# Building a Binder Against an Acyl-CoA Thioester Hydrolase, Step by Step

The target is an acyl-CoA thioester hydrolase from Haloechinothrix, possibly only one domain of the full protein.

Target sequence: MPHQYPIQLRRADMDAYGHVNNVVYLSYIDEARQDMLASATGGGDLGENVVVAKHAISYLSPLVYRPERVRVDTVVRHVGDSSFTLAHEVRDEDTSYCRVESVLVAFDAVAGVSRHITDAERSALAGLT

Starting binder sequence: GYRYRVELSFHKNMGRYPEILRKLIELSKELNVGYPMVFDDKEEAEKVKEKLEEHYRSHGIDVEVRIVE

Predicted complex (target, then binder):
């Protein structure tokens, strides 16, 4: 089962044509990612201390403002030594609006360098595949 | 559906979340991005690709834009 996170659309999210701004989707997935990792790891370092190596954003259908929520579905695609890959989908029951693949690198904020994903973090991520 | 869609890839996003996210959103608002990211016309998609690449790269953002059928 993918992790599911509800998103309330805001008028401020819209571009001049009335569609969700193409980069604002990244803020939706940021919220979803933080919620997912907080639940899985009990609020561990992985949710806050990451460096983004890549975001790949695929636009599938324009999303217009409405009061009904959409959701972000998230799965873990891959867990490497220091990095992990997430696949996100912004959707409702009928339509997929946007897919985002993110590659994130675990970061040691004190040392200022990337770090290995711990065994506990690895187990938590494995439960989200 | 549409014949073509744009894929935006940001690489080597330096810095910590949420600082880089705020910068990317600010840059997207500077560009008049009322353009749809899905198209029936490939030449229109190519023009949007060029505009996006020029805009982000001129601000030091490593972006790749792909047109996917």
């Amino acid at each position: 089962m993918p992790h599911q996170y509800p998103i309330q659309l805001r008028r401020a999210d819209m571009d001049a044509y009335g569609h969700v701004n193409n980069v604002v989707y990244l803020s939706y997935i940021d919220e979803a990612r933080q919620d997912m990792l907080a639940s899985a790891t009990g609020g561990g370092d992985l949710g806050e201390n990451v460096v983004v190596a890549k975001h790949a954003i695929s636009y599938l259908s324009p999303l217009v403002y409405r009061p009904e929520r959409v959701r972000v579905d998230t799965v873990v695609r891959h867990v490497g030594d220091s990095s992990f890959t997430l696949a996100h989908e912004v959707r409702d029951e009928d339509t997929s609006y946007c897919r985002v693949e993110s590659v994130l690198v675990a970061f040691d904020a004190v040392a200022g360098v990337s770090r290995h994903i711990t065994d506990a973090e690895r187990s938590a991520l494995a439960g989200l595949t | 559906g549409y014949r073509y869609r744009v894929e935006l890839s940001f690489h080597k996003n330096m810095g910590r979340y949420p600082e880089i996210l705020r910068k990317l959103i600010e840059l997207s608002k500077e560009l008049n991005v009322g353009y749809p990211m899905v198209f029936d016309d490939k030449e229109e998609a190519e023009k949007v690709k060029e505009k996006l690449e020029e805009h982000y790269r001129s601000h030091g953002i490593d972006v790749e834009v792909r047109i996917v059928e």

Every structure and every effect described here is computed, and no laboratory measurement of binding stands behind any of it.

## The first strand

The first step pairs L8->F with K29->G. The modelled interaction gets much weaker, and the starting design remains the incumbent. Position 8 is on the binder's first strand, where its backbone hydrogen-bonds to the backbone of the target's I57. F8 keeps that bond and adds side-chain contact with I57. On the first helix, K29 only grazes the target's N21, and G29 has no lasting contact at all. Losing so light a touch hardly accounts for so large a drop, and the two mutations are not separated, so the contacts leave this result unexplained.

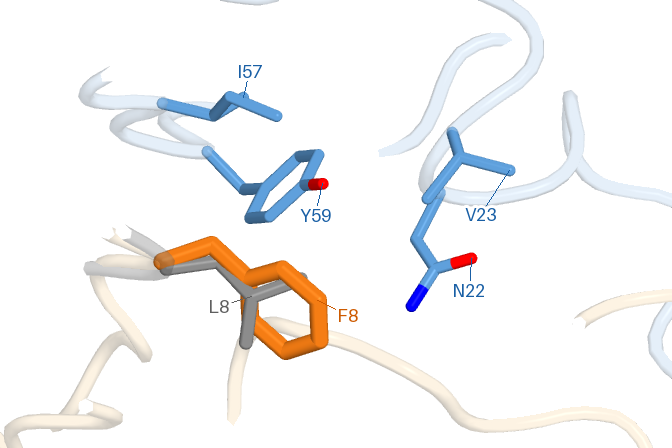
L8->F near the target's N22, V23, I57 and Y59, with the old side chain in gray, the new one in orange and the target's residues in blue. Here and below, any dashes link polar atoms that lie close in one sampled model; the description keeps to bonds found in a majority of the models.

The next step combines R5->Q with F10->E, both on the first strand. The modelled interaction gets much weaker, so the incumbent stays. R5 lies against the target's L60. F10 does two jobs: its backbone pairs with that of H55, and its ring rests on I57. With both mutations in place, the prediction no longer settles on a way for the proteins to fit together, so there are no new contacts to compare. A charged glutamate is probably a poor partner for oily I57, though R5->Q may share the blame.

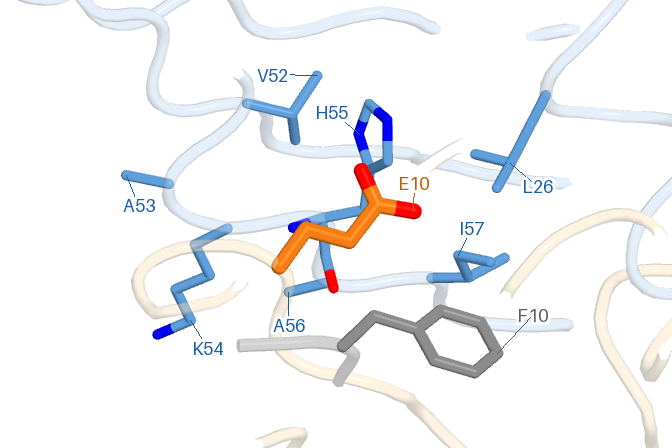
F10->E, laid onto the earlier design's pose, near the target's L26, V52, A53, K54, H55, A56 and I57.

F10->L comes next, on its own. Again the modelled interaction gets much weaker, and the incumbent is unchanged. Leucine is hydrophobic, as phenylalanine is, yet the prediction cannot place this binder reliably either. The likely lesson is that oiliness alone is not enough here, and that the larger, aromatic side chain matters against I57.

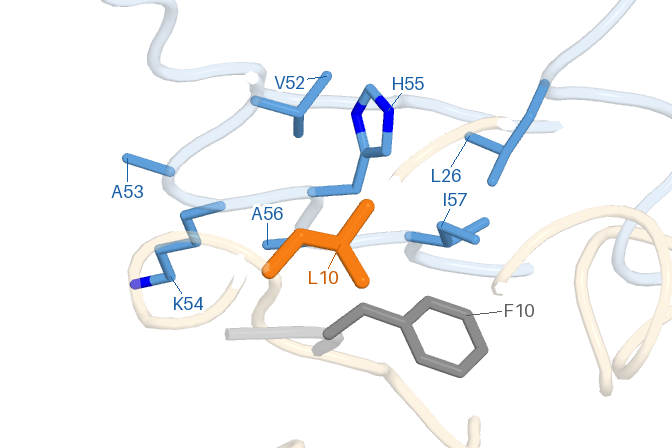
F10->L, laid onto the earlier design's pose, near the target's L26, V52, A53, K54, H55, A56 and I57.

F10->Q tests a polar, uncharged side chain at the same position. The modelled interaction gets much weaker, and the incumbent holds its place. No dependable arrangement of the two proteins emerges. Glutamine offers neither the ring nor the hydrophobic surface that F10 lays on I57, which probably explains the loss.

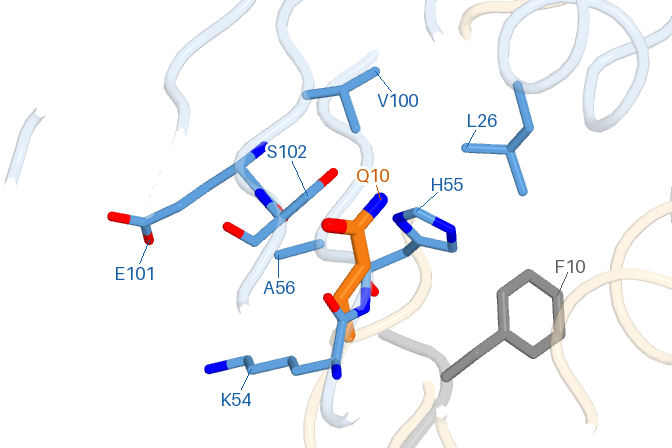
F10->Q, laid onto the earlier design's pose, near the target's L26, K54, H55, A56, V100, E101 and S102.

With F10->R, position 10 receives a long, positively charged side chain. The modelled interaction gets much weaker, and the incumbent carries on. The predicted placement is once more too uncertain to read contacts from. Arginine is not short of length, so its charge and the missing ring are the more plausible problems beside I57.

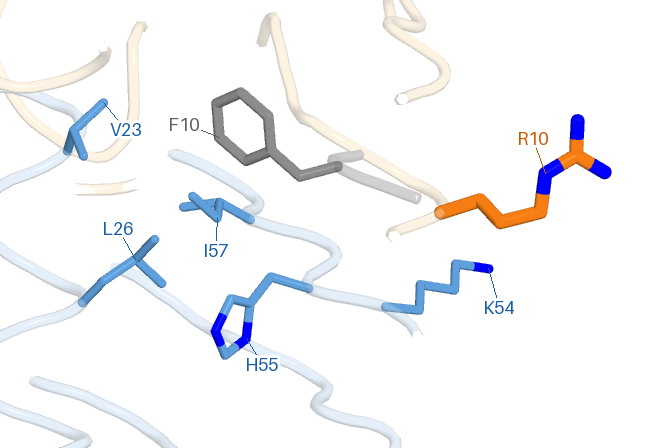
F10->R, laid onto the earlier design's pose, near the target's V23, L26, K54, H55 and I57.

K12->F moves two residues along the same strand. The modelled interaction gets stronger, and this design becomes the incumbent. K12 contributes only a backbone hydrogen bond to A53. F12 keeps that bond and spreads its side chain over the target's V52, A53, K54 and H55, so the gain plausibly comes from the added hydrophobic, aromatic surface. The surroundings shift too. The binder's M14 now touches V51 and F107, and its Y17 gains a hydrogen bond to D30 while losing contact with R33. The binder's R16 gives up N49 and F107.

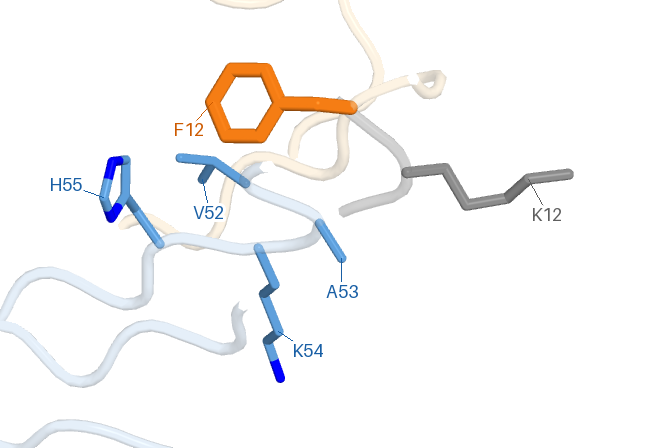
K12->F near the target's V52, A53, K54 and H55.

## The loop after the first helix, and the helix itself

M37->F changes a loop residue that sits against the target's N22 and Y59. The modelled interaction stays about the same, so the incumbent is kept. F37 covers the same two residues. Nearby, the binder's Y35 picks up H19 and P62, and its P36 also reaches P62. Exchanging one sizeable hydrophobic side chain for another seems to make little difference here, even with those extra neighbors.

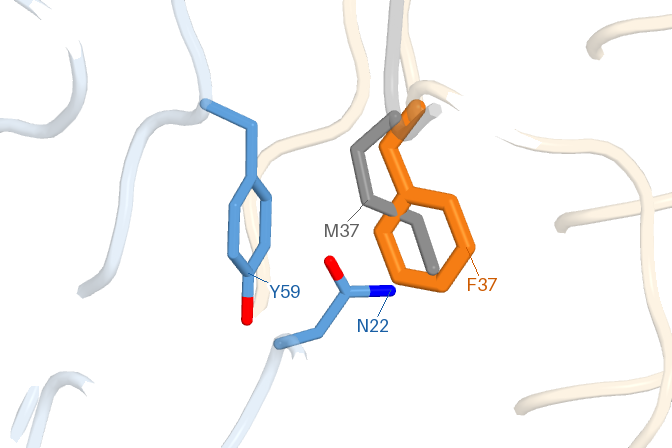
M37->F near the target's N22 and Y59.

The following step joins L24->N on the first helix to N32->D in the loop beyond it. The modelled interaction gets weaker, and the incumbent is not replaced. L24 only skims the target's V23, while N24 sits more firmly against it. N32 brushes A16, a touch that D32 loses. More contact at V23 has not helped, perhaps because polar asparagine suits valine less well than leucine does. With two mutations made at once, that remains a guess.

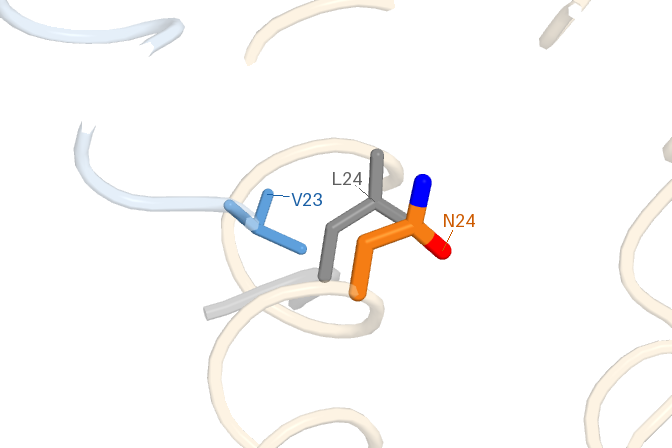
L24->N near the target's V23.

G34->W puts a very large side chain where the loop had none. The modelled interaction is essentially unchanged, and so is the incumbent. G34 lies close to the target's D15 and Y17 without much contact, whereas W34 rests against both. The added aromatic surface brings no predicted benefit, a reminder that more contact is not always better binding.

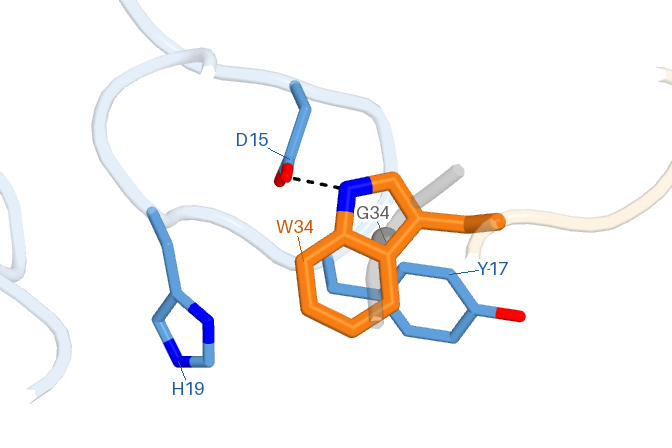
G34->W near the target's D15, Y17 and H19.

## The strand and the loop that follows it

L8->I/F12->W alters two strand positions together. The modelled interaction gets weaker, leaving the incumbent as it was. I8 retains the backbone bond to I57 and the side-chain contact with Y59 that L8 has in the incumbent. W12 likewise keeps everything F12 does, from V52 to H55. The one listed change is that the binder's R5 comes near the target's R99, bringing two positive charges together. That is unfavorable in principle, but the contacts do not show whether it causes the drop.

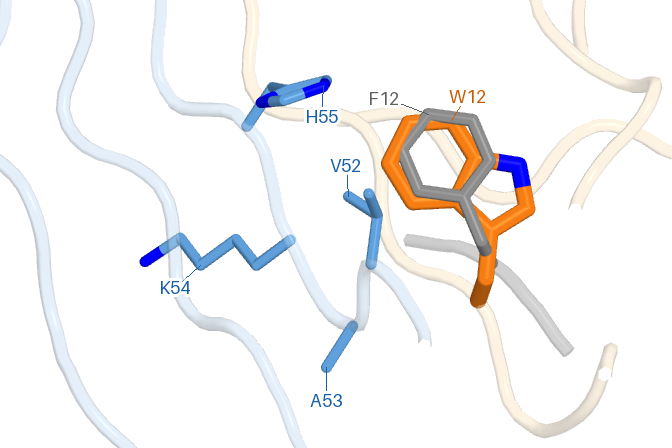
F12->W near the target's V52, A53, K54 and H55.

M14->D/S28->A removes side-chain contacts in two places. The modelled interaction comes out level, and the incumbent stays. M14, in the loop after the strand, lies on the target's V51, F107 and S114; D14 holds on to none of them. On the helix, S28 hydrogen-bonds to N21 and rests on V23, while A28 merely grazes both. As a pair, these losses cost little in the prediction, which suggests that neither contact is indispensable.

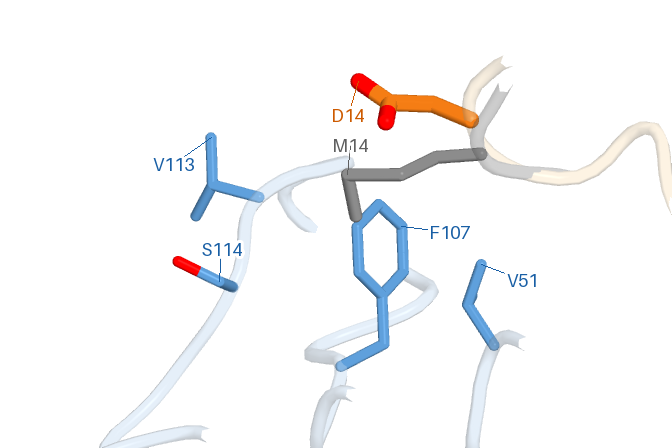
M14->D near the target's V51, F107, V113 and S114.

M14->L/Y56->F returns to the same loop and adds a position on the second helix. There is no real change in the modelled interaction, and the incumbent remains. L14 still covers V51 and F107, trading S114 for V105. Y56 is at the edge of the interface, skimming N22 and V23, and F56 skims only V23. Leucine and methionine are both hydrophobic, which fits the even result.

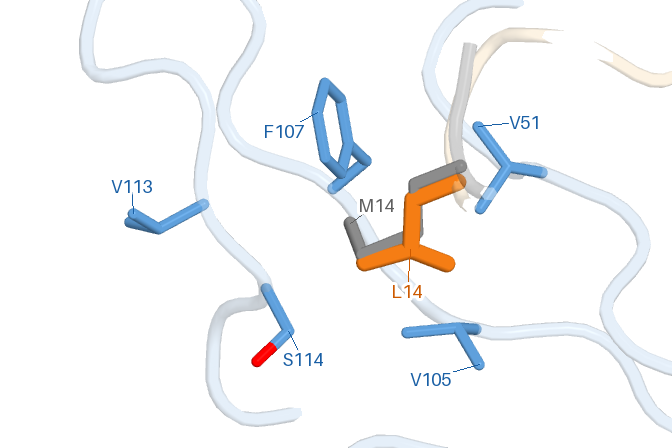
M14->L, from the step that also carries Y56->F, near the target's V51, V105, F107, V113 and S114.

## The loop and the strand together

M37->Y brings a ring with a polar hydroxyl to the loop. The modelled interaction neither gains nor loses noticeably, and the incumbent is retained. Y37 still rests on Y59 and exchanges M37's packing against N22 for a hydrogen bond to it. The binder's S28 switches its own hydrogen bond from N21 to N22, while Y35 meets H19 and P36 meets P62. The new bond appears to replace lost packing rather than add to it.

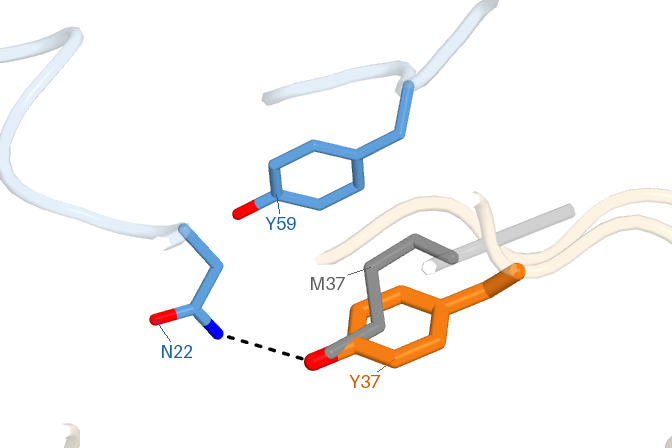
M37->Y near the target's N22 and Y59.

L8->A trims a strand side chain almost to nothing. The modelled interaction is about as strong as before, so the incumbent stands. A8 keeps the backbone bond to I57 but loses L8's contact with Y59, which the binder's V6 takes up instead. The small alanine is probably tolerated because the backbone bond survives and a hydrophobic neighbor covers Y59.

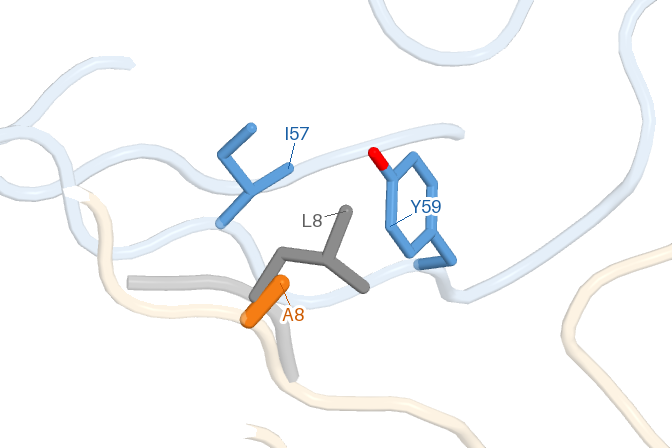
L8->A near the target's I57 and Y59.

F10->E/H11->E places two negative charges side by side on the strand. The modelled interaction gets much weaker, and the incumbent is unaffected. F10 supplies its ring to I57 and its backbone to H55, while H11 lies on K54. Glutamate could in principle attract positively charged K54, but the prediction finds no reliable fit for this binder. Loss of the ring at position 10 is a likely contributor; the effect of H11->E cannot be separated from it.

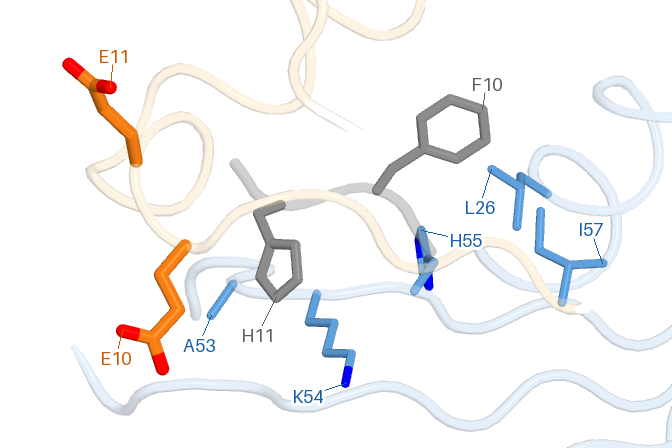
F10->E/H11->E, laid onto the earlier design's pose, near the target's L26, A53, K54, H55 and I57.

## The loop after the strand, and the helix facing V23

M14->L now appears alone. The modelled interaction is much the same, and the incumbent does not change. M14 touches V51, F107 and S114; L14 touches V51, V105 and F107. One hydrophobic side chain stands in for another of similar size, so an even result is unsurprising.

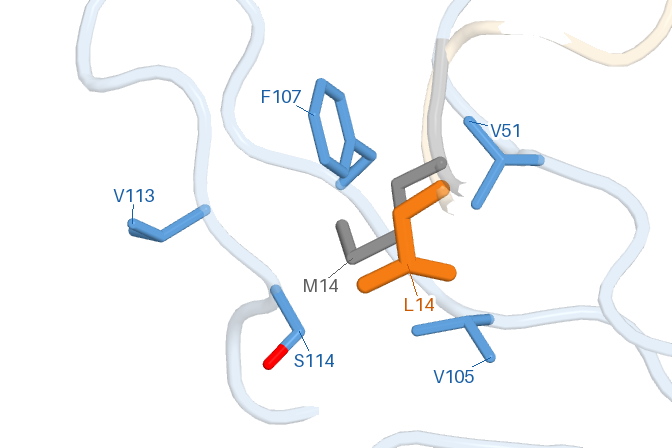
M14->L on its own, near the target's V51, V105, F107, V113 and S114.

M14->L/I25->K keeps that loop mutation and adds one on the first helix. The modelled interaction gets stronger, and this design is the new incumbent. L14 sits on V51 and F107. I25 only brushes the target's V23, V24 and S27, whereas K25 lies against V23 and hydrogen-bonds to S27. Since M14->L alone changes little, the gain seems to depend on I25->K, either by itself or in combination. Elsewhere, the binder's R5 gains a hydrogen bond to S58 but comes near the like-charged R99. E7 exchanges its hydrogen bond to S58 for contact with A56, and M37 leaves N22.

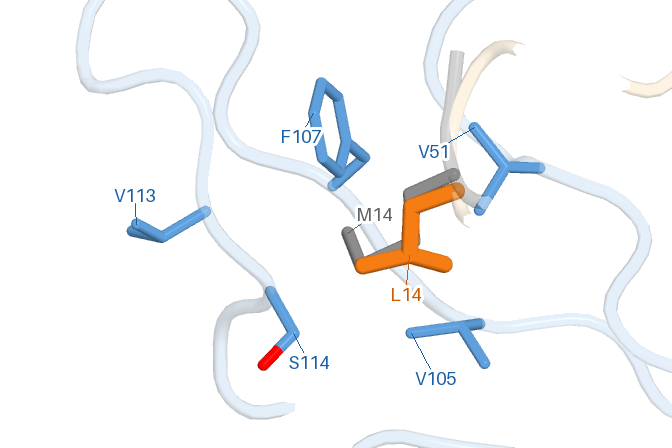
M14->L, from the step that also carries I25->K, near the target's V51, V105, F107, V113 and S114.

N32->Q changes a loop residue whose side chain is polar before and after. The modelled interaction holds level, and the incumbent is kept. N32 hydrogen-bonds to the target's Y17, while Q32 makes no lasting contact. The binder's L14 meanwhile reaches V105. Losing that one hydrogen bond appears to cost little.

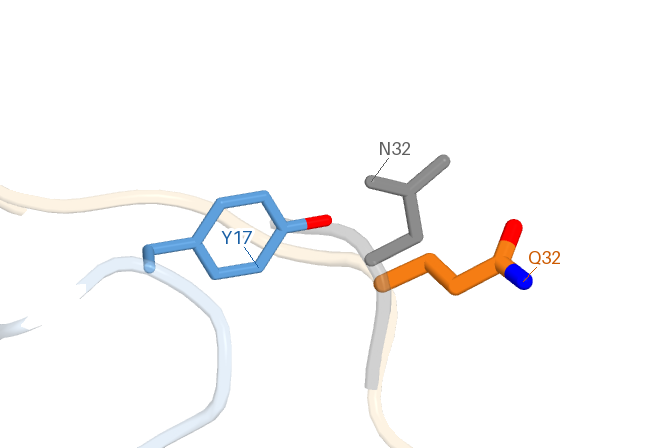
N32->Q near the target's Y17.

## The finished interface

The best design overall is the one carrying K12->F, M14->L and I25->K. Its modelled interaction is far stronger than that of the starting design.

Final binder sequence: GYRYRVELSFHFNLGRYPEILRKLKELSKELNVGYPMVFDDKEEAEKVKEKLEEHYRSHGIDVEVRIVE

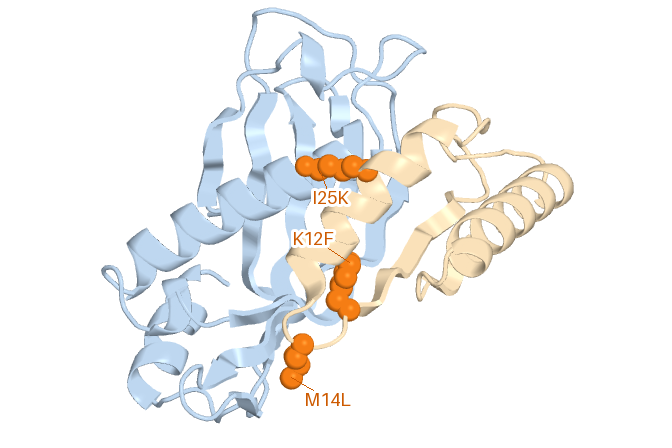
The whole final complex, with the target in pale blue, the binder in pale orange and the side chains that differ from the start as orange spheres.

## What this target wants from a binder

The predictions favor a binder whose first strand runs along the target's 53 to 57 stretch, with backbone hydrogen bonds from positions 8, 10 and 12 to I57, H55 and A53. Position 10 is the most demanding one tested. It wants phenylalanine against I57: leucine, glutamine and arginine each fail alone, and glutamate fails in both of its pairings.

Position 12 also favors phenylalanine, which covers V52 through H55 where lysine offers only its backbone. Tryptophan is less promising, but it was tried only alongside L8->I. At position 8 the backbone bond seems to matter more than the side chain, since alanine does as well as leucine. Phenylalanine there is a risk, though its poor result came together with K29->G.

On the helix, lysine at position 25 looks useful beside V23 and S27, at least with leucine at position 14. Asparagine at position 24 is best avoided for now, although N32->D accompanied it. Position 14 accepts methionine or leucine, and even aspartate costs little when paired with S28->A.

The loop is more forgiving. Methionine, phenylalanine and tyrosine perform alike at position 37, tryptophan at 34 adds nothing, and glutamine at 32 does no clear harm. The predictions therefore favor protecting the strand's aromatic residues first, and judging a new contact by its effect on the whole interface rather than by its mere presence.